# A nanobody against a VRR-NUC domain protein, one mutation at a time

The starting design was a nanobody that sat with its CDR2 against the target's Trp-centered hydrophobic patch, with CDR1 and the framework adding contacts around it. The target was a VRR-NUC domain-containing protein from Pseudomonadota, possibly just one domain of it.

Target sequence: MMTVEKDIEKYLIKRAKEIGALVRKCQWVGHNHCPDRILMLPHMTLWVEVKAPKQKPRAGQQREHERMRQHGQWVTVVASRADVDCLIAKLNDSES

Starting nanobody: EVQLVESGGGLVQAGGSLRLSCVASGIISSLGNMAWYRQPPGNERDWVATIYRALTQYADSVKGRFTVSRDNAKNTLYLQMNSLEPEDTATYYCWDNVRKIWGQGTLVTVSS

Here is the predicted structure of the unmutated complex.
Amino acid sequence: MMTVEKDIEKYLIKRAKEIGALVRKCQWVGHNHCPDRILMLPHMTLWVEVKAPKQKPRAGQQREHERMRQHGQWVTVVASRADVDCLIAKLNDSES
Amino acid sequence: EVQLVESGGGLVQAGGSLRLSCVASGIISSLGNMAWYRQPPGNERDWVATIYRALTQYADSVKGRFTVSRDNAKNTLYLQMNSLEPEDTATYYCWDNVRKIWGQGTLVTVSS
Repeated sequence: MMTVEKDIEKYLIKRAKEIGALVRKCQWVGHNHCPDRILMLPHMTLWVEVKAPKQKPRAGQQREHERMRQHGQWVTVVASRADVDCLIAKLNDSES
Repeated sequence: EVQLVESGGGLVQAGGSLRLSCVASGIISSLGNMAWYRQPPGNERDWVATIYRALTQYADSVKGRFTVSRDNAKNTLYLQMNSLEPEDTATYYCWDNVRKIWGQGTLVTVSS
């Protein structure tokens, strides 16, 4: 049985590939709290943490994500298929 | 060659608002991957906000008070700053993350 978190992650991978992103699973070596997935587009790289609905990143993850953002990285959290759809729409919006 | 010019800075009382503009000179297809940074007096340059297409993200210290936006027809990036605090006092710079160029900066002073 697939957990809700795994379902959301699988959906993220599918939708990201549909807009041409190269998608990889990530782990830090020797450090904690690496975001779950990296999405690579021609002019943008995005790190995505996947959570079950109503869950937020733990305190350690939040600190790591803020450090990454302070170093110019895009780090976002998705906790539903709807969050994934919203993210993909924003990434694919050529007007903006 | 593309140049970035910020404007809209000035003196404002705490609790007030300002909108900064960053105009890109030259003909470009879009301001696709842009950011705002700020340098408080005597300190290092800190990241404030980033925009890529419709996606935005913000430093924790400004989240909920600042909004970055873009008008591609005018080649202009905006930073709407609300509920300003004295700690927001800094020179604000726009940054083009694709072309790796800085603007010259605009000074914002927030008085208590």

Numbering ran sequentially along each chain, with no antibody scheme. The structures and binding effects we will discuss, however plausible, were only computed, never measured.

The binder's Thr50, Tyr52, Leu55 and Gln57 all gathered around the target's Trp74. Its Asn33, Arg53, Ala54 and Gln57 made hydrogen bonds to the target's backbone, while framework Trp47 rested on the target's helical Arg69 and Gln70. This design was our first reference, meaning the best design so far, on which each mutation was made and against which it was judged.

## 1. Phenylalanine in place of Leu55

We began in CDR2, with phenylalanine in place of Leu55, which lay against the target's Trp74, Leu87 and Lys90. The mutation was predicted to be unfavorable for binding. No reliable pose emerged, so we could only suspect that a rigid ring fitted there less well than leucine.

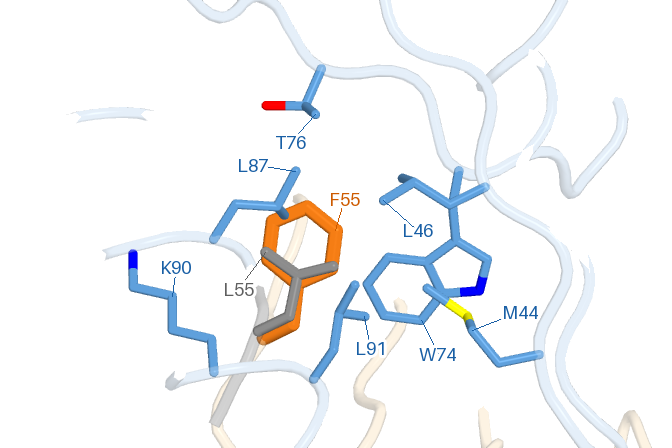
Phenylalanine (orange) in place of Leu55 (gray), with target residues including Trp74, Leu87 and Lys90 in blue. Only one of the repeated predictions is pictured each time, with dashes for its possible hydrogen bonds; the text counts only contacts that most of the models share.

## 2. Valine in place of Tyr52

Next came valine in place of Tyr52, a CDR2 residue spanning the target's Met44, Trp74 and Leu91. With valine, the modelled association deteriorated sharply. The variant could not be placed with confidence; presumably its short side chain could not cover the same surface.

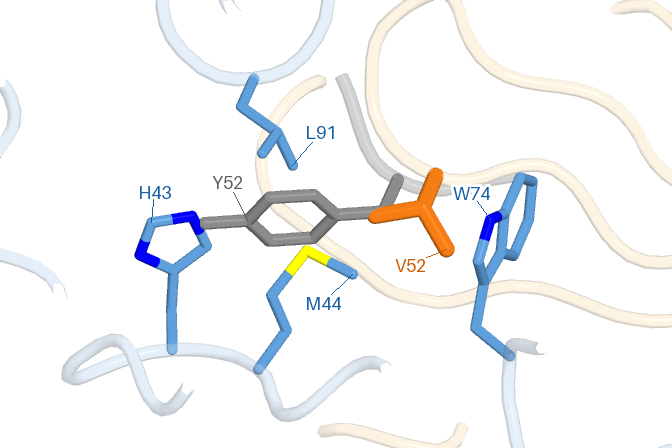
Valine in place of Tyr52, beside the target's His43, Met44, Trp74 and Leu91.

## 3. Valine in place of Ala54

Ala54, in CDR2, touched the target's Lys90 and Asp93 and shared a backbone-to-backbone hydrogen bond with that lysine. For valine here, the predicted effect on binding was unfavorable. Valine kept both contacts but lost the bond, although the binder's Arg53 gained bonds to the target's backbone at Asn92 and Asp93. Branching close to the main chain may have shifted the loop.

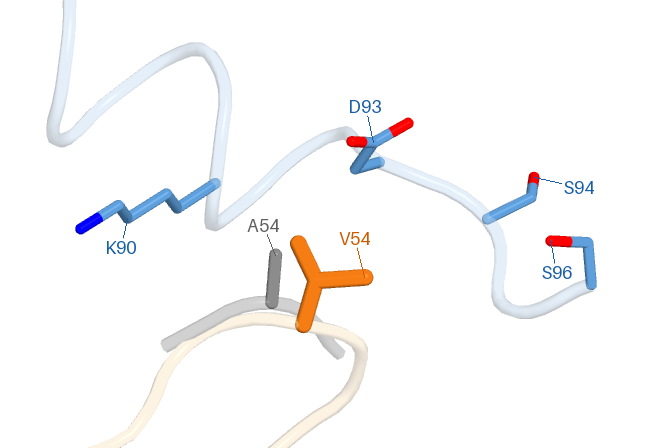
Valine in place of Ala54, near the target's Lys90 and Asp93.

## 4. Isoleucine in place of Tyr52

This trial put isoleucine in place of Tyr52, whose ring lay on the target's Met44, Trp74 and Leu91. What it did to predicted binding, relative to the reference, was reduce it greatly. There was no dependable structure to inspect, but hydrophobicity alone apparently could not replace a broad, flat ring.

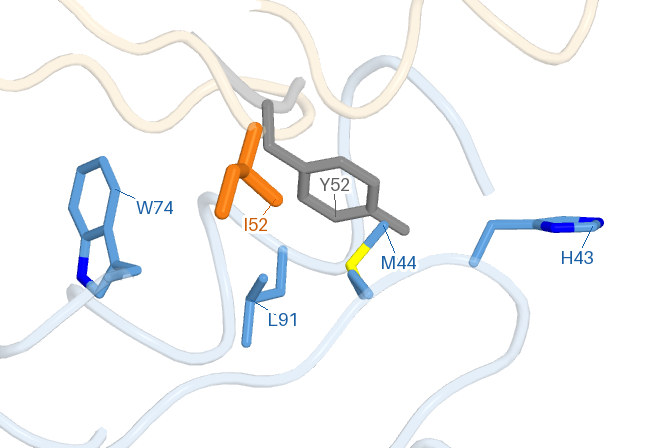
Isoleucine in place of Tyr52, with the target's Met44, Trp74 and Leu91.

## 5. Glutamate in place of Tyr52

Glutamate brought a negative charge to where Tyr52 met the target's Met44, Trp74 and Leu91. It was computed to be unfavorable for binding. The pose was uncertain, though a carboxylate would be expected to suit those nonpolar neighbors poorly. Why it cost less than valine or isoleucine went unexplained.

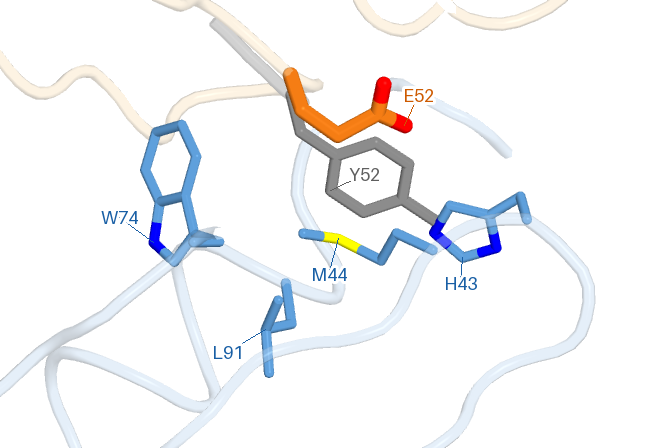
Glutamate in place of Tyr52, with the target's Met44, Trp74 and Leu91.

## 6. Alanine in place of Ile51

Ile51, also in CDR2, only grazed the target's Trp74. With alanine in its place, the predicted association seemed to hold. Alanine grazed the same residue, suggesting that this side chain contributed little to the interface. The reference kept its isoleucine.

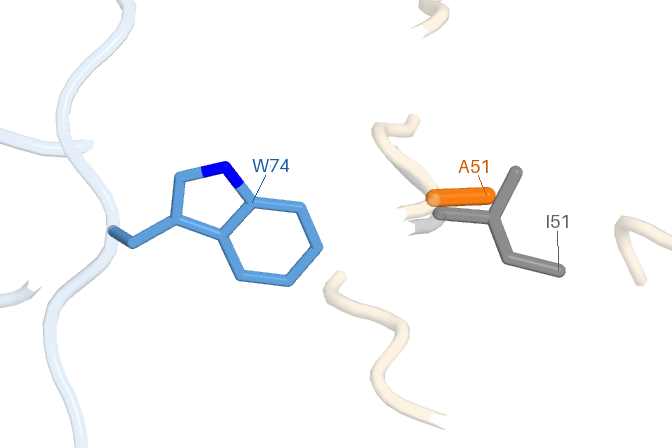
Alanine in place of Ile51, near the target's Trp74.

## 7. Glutamate in place of Ala54

Here glutamate replaced Ala54, the small residue against the target's Lys90 and Asp93. The computed effect on binding: unfavorable. The contact and backbone bond with Lys90 survived, but position 54 lost touch with Asp93, which formed a salt bridge with the binder's Arg53. Like charges may have repelled, and together with valine the result suggested that small size mattered here.

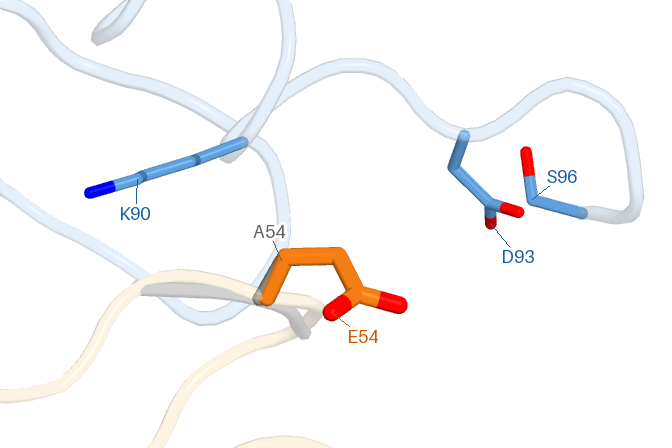
Glutamate in place of Ala54, with the target's Lys90, Asp93 and Ser96.

## 8. Leucine in place of Gly32

Over in CDR1, Gly32 had no lasting contact with the target. What leucine in its place did to predicted binding was improve it. Leucine settled against the target's His43, the binder's Arg53 gained a bond to the target's Asp93 backbone, and framework Asn72 met the target's Ser96. A nonpolar side chain probably covered surface that glycine could not reach. This variant became the reference.

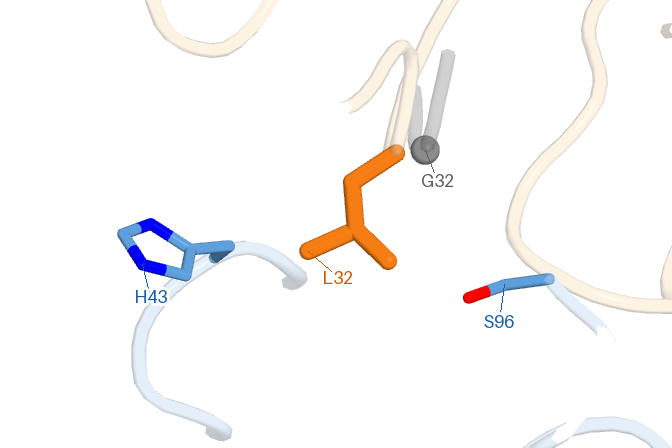
Leucine in place of Gly32, with the target's His43 and Ser96.

## 9. Glycine in place of Tyr52

Glycine in place of Tyr52 removed the whole side chain that met the target's Met44, Trp74 and Leu91. It was strongly unfavorable for predicted binding. Glycine merely brushed Trp74, the binder's Leu32 and Asn33 lost their hold on the target's His43, and its Arg53 lost the bond to the target's Asp93. Framework Tyr37 and Trp47 found new contacts at the target's Gln70 and Glu66, as though the nanobody had tipped without the ring's support.

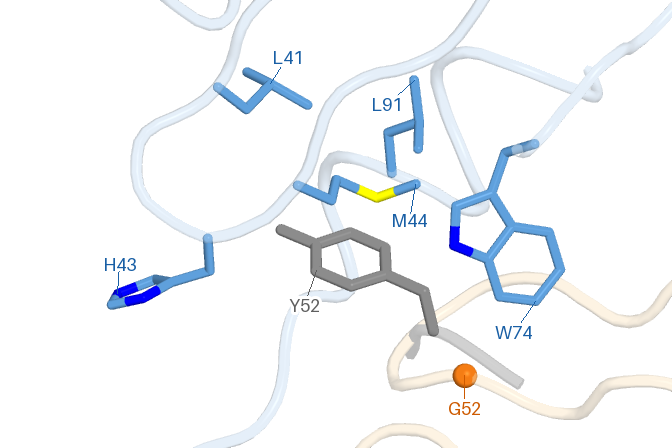
Glycine in place of Tyr52, with the target's His43, Met44, Trp74 and Leu91.

## 10. Tyrosine in place of Arg53

Arg53, in CDR2, lay along the target's Asp93 and hydrogen-bonded to its backbone. With tyrosine in its place, the computed association deteriorated severely. No trustworthy pose was found, but losing a positive charge beside an aspartate was a plausible cause.

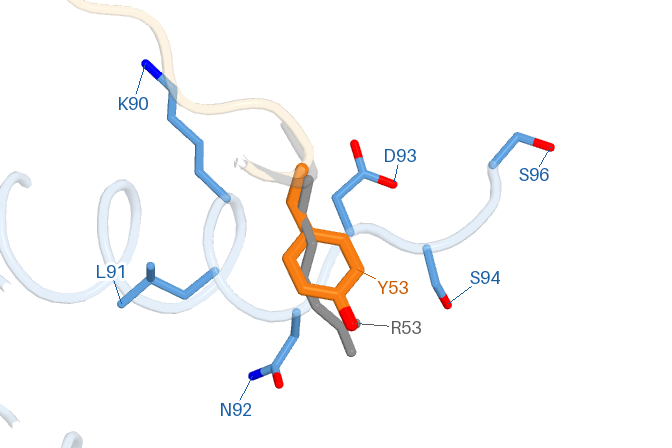
Tyrosine in place of Arg53, with the target's Leu91, Asn92 and Asp93.

## 11. Phenylalanine in place of Arg53

Phenylalanine offered a nonpolar ring where Arg53 had bonded to the target's Asp93 backbone. Its predicted effect on binding was strongly unfavorable. The placement was again unresolved; a side chain with neither charge nor hydrogen-bond donor probably had little to offer this polar stretch.

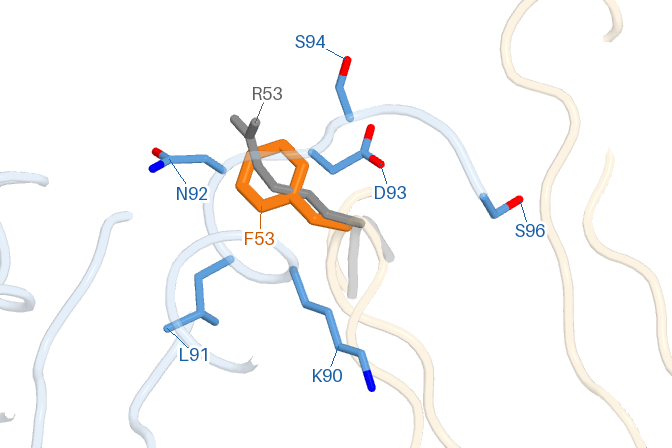
Phenylalanine in place of Arg53, with the target's Asn92, Asp93 and Ser94.

## 12. Lysine in place of Arg53

Lysine then stood in for Arg53 at its contact with the target's Asp93. What this did to predicted binding was essentially nothing. Lysine still lay against Asp93, though without the backbone bond, and the binder's Asn72 left the target's Ser96. A long, positive side chain seemed to be enough. The reference retained arginine.

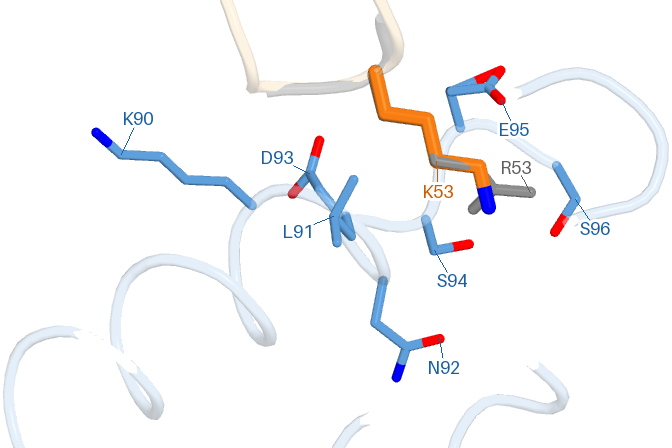
Lysine in place of Arg53, with target residues including Asp93 and Ser96.

## 13. Threonine in place of Arg53

Threonine put a short, polar group where Arg53 reached the target's Asp93. The mutation was predicted to be highly unfavorable for binding. We had no firm pose, but polarity without length or charge appeared insufficient.

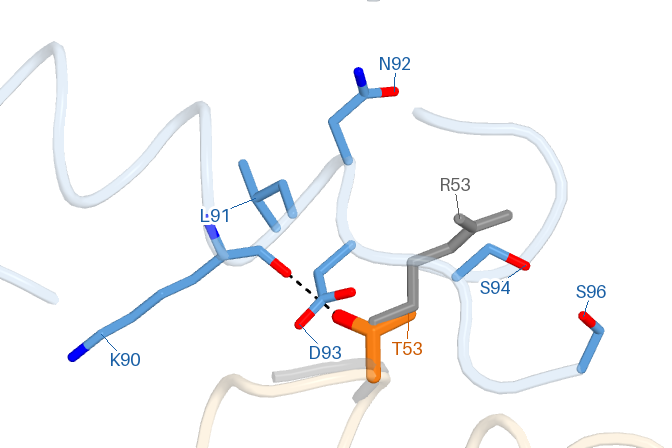
Threonine in place of Arg53, with the target's Leu91, Asn92 and Asp93.

## 14. Glutamine in place of Asn97

In CDR3, Asn97 made no consistent contact with the target. With glutamine in its place, the modelled association improved. Glutamine, one methylene longer, just reached the target's Gly72 and Trp74. Meanwhile the binder's Asn33 gained a hydrogen bond to Trp74, and its Arg53 one to the target's Leu91 backbone. With so light a direct contact, the benefit may have come from better seating of the other loops. Gln97 joined Leu32 in the reference.

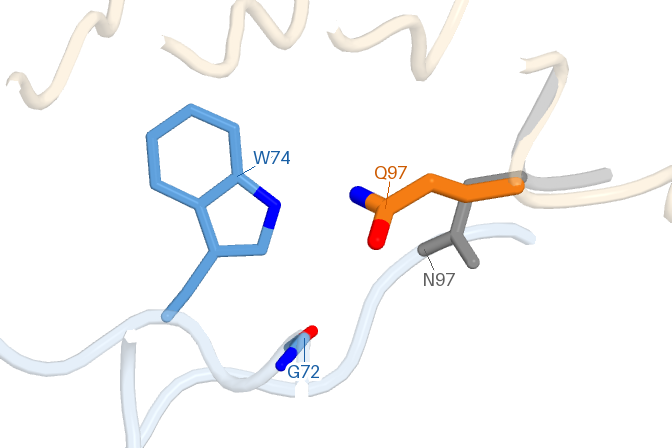
Glutamine in place of Asn97, with the target's Gly72 and Trp74.

## 15. Lysine in place of Arg53, alongside Gln97

In this reference, Arg53 touched the target's Leu91, Asn92 and Asp93, bonding to the backbones of Leu91 and Asp93. For lysine in its place, the computed effect on binding was neutral. Only the packing against Asp93 remained, again suggesting that charge and reach counted for more than those bonds. Arginine stayed.

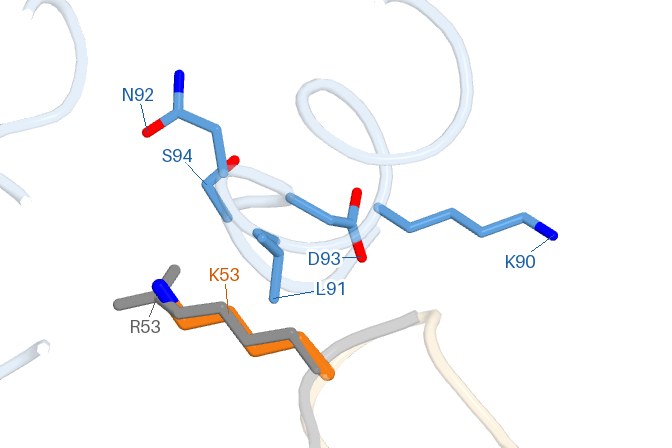
Lysine in place of Arg53, beside the target's Lys90 through Ser94.

## 16. Asparagine in place of Leu32

Asparagine, similar in size but polar, replaced Leu32, which rested on the target's His43. What it did to expected binding, relative to the reference, was reduce it. Asparagine only skimmed the target's Ser94. The binder's Asn33 lost its bonds to the target's His43 and Trp74, and Arg53 its bond to the target's Asp93. Leucine's packing had probably steadied its neighbors, and it remained in the reference.

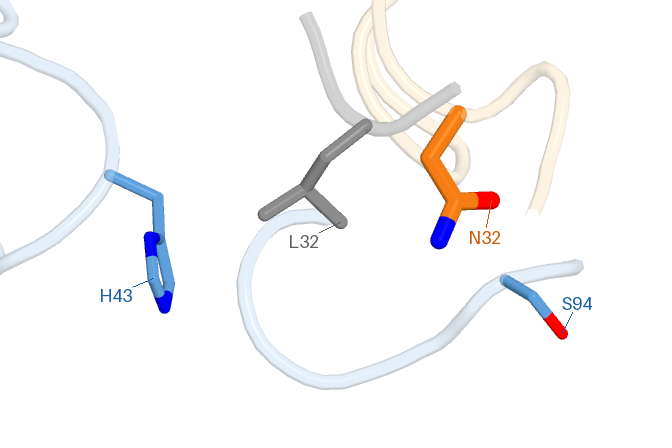
Asparagine in place of Leu32, with the target's His43 and Ser94.

## 17. Tyrosine in place of Leu55

Tyrosine went in place of Leu55, among the target's Trp74, Leu87 and Lys90. It was strongly unfavorable for modelled binding. On the target, the ring kept Leu87 and Lys90 and added Met44, Leu46 and Leu91, but gave up Trp74. Framework Tyr37 and Trp47 gained hydrogen bonds, while the binder's Arg53 lost both of its own and Gln57 came off the target's Arg69. The bulkier residue probably displaced CDR2, a reminder that new contacts can come at the expense of existing ones.

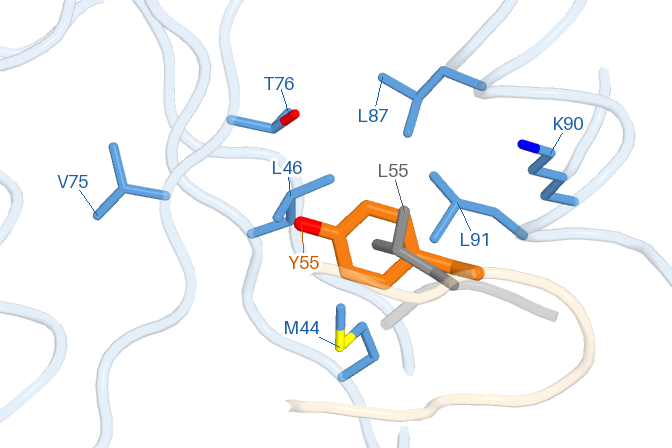
Tyrosine in place of Leu55, with the target's Met44, Leu46, Leu87, Lys90 and Leu91.

## 18. Proline in place of Arg53

Proline replaced Arg53, which ran along the target's Leu91, Asn92 and Asp93. With this mutation, the predicted association deteriorated greatly. No convincing pose resulted. Proline lacked the length and charge shared by arginine and lysine, and may also have strained the loop.

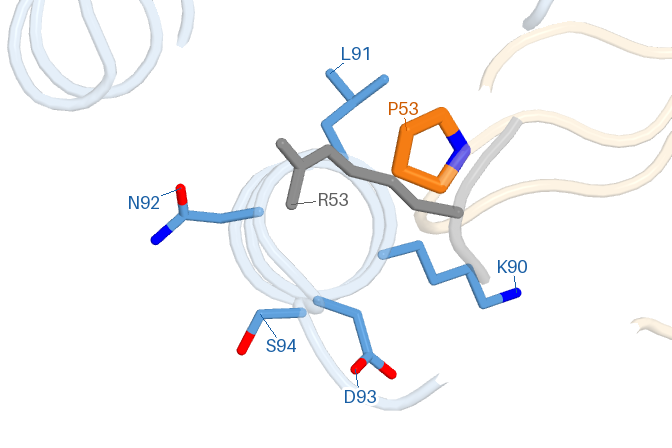
Proline in place of Arg53, laid onto the reference's pose beside the target's Lys90 through Ser94.

## What this target wanted from a binder

The best design was that of trial 14, with leucine in place of Gly32 and glutamine in place of Asn97. Its predicted binding was far better than the starting design's, although the interface was modelled with only moderate confidence.

Final nanobody: EVQLVESGGGLVQAGGSLRLSCVASGIISSLLNMAWYRQPPGNERDWVATIYRALTQYADSVKGRFTVSRDNAKNTLYLQMNSLEPEDTATYYCWDQVRKIWGQGTLVTVSS

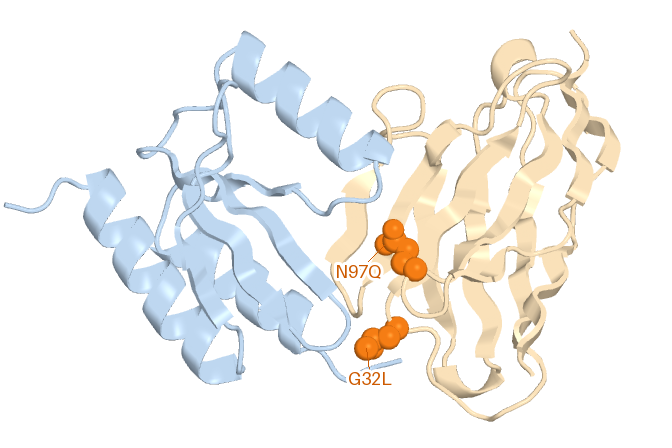
The final complex, with the target in pale blue, the binder in pale orange, and the binder's Leu32 and Gln97 side chains as orange spheres.

The predictions favored an interface carried by CDR2. They preferred tyrosine at binder position 52, spread over the target's Met44, Trp74 and Leu91, and a long, positive residue at 53, arginine or lysine, beside the target's Asp93. A small alanine did best at 54 and an aliphatic leucine at 55, while 51 tolerated alanine. Around that core, they favored a nonpolar leucine at 32 against the target's His43, and glutamine at 97 near the target's Trp74. The binder's Asn33, Trp47, Thr50 and Gln57 also made contacts, but were never varied.

The changes to avoid, by these same predictions, were aliphatic, acidic or absent side chains at 52, uncharged residues at 53, larger ones at 54, aromatic rings at 55, and glycine or asparagine at 32.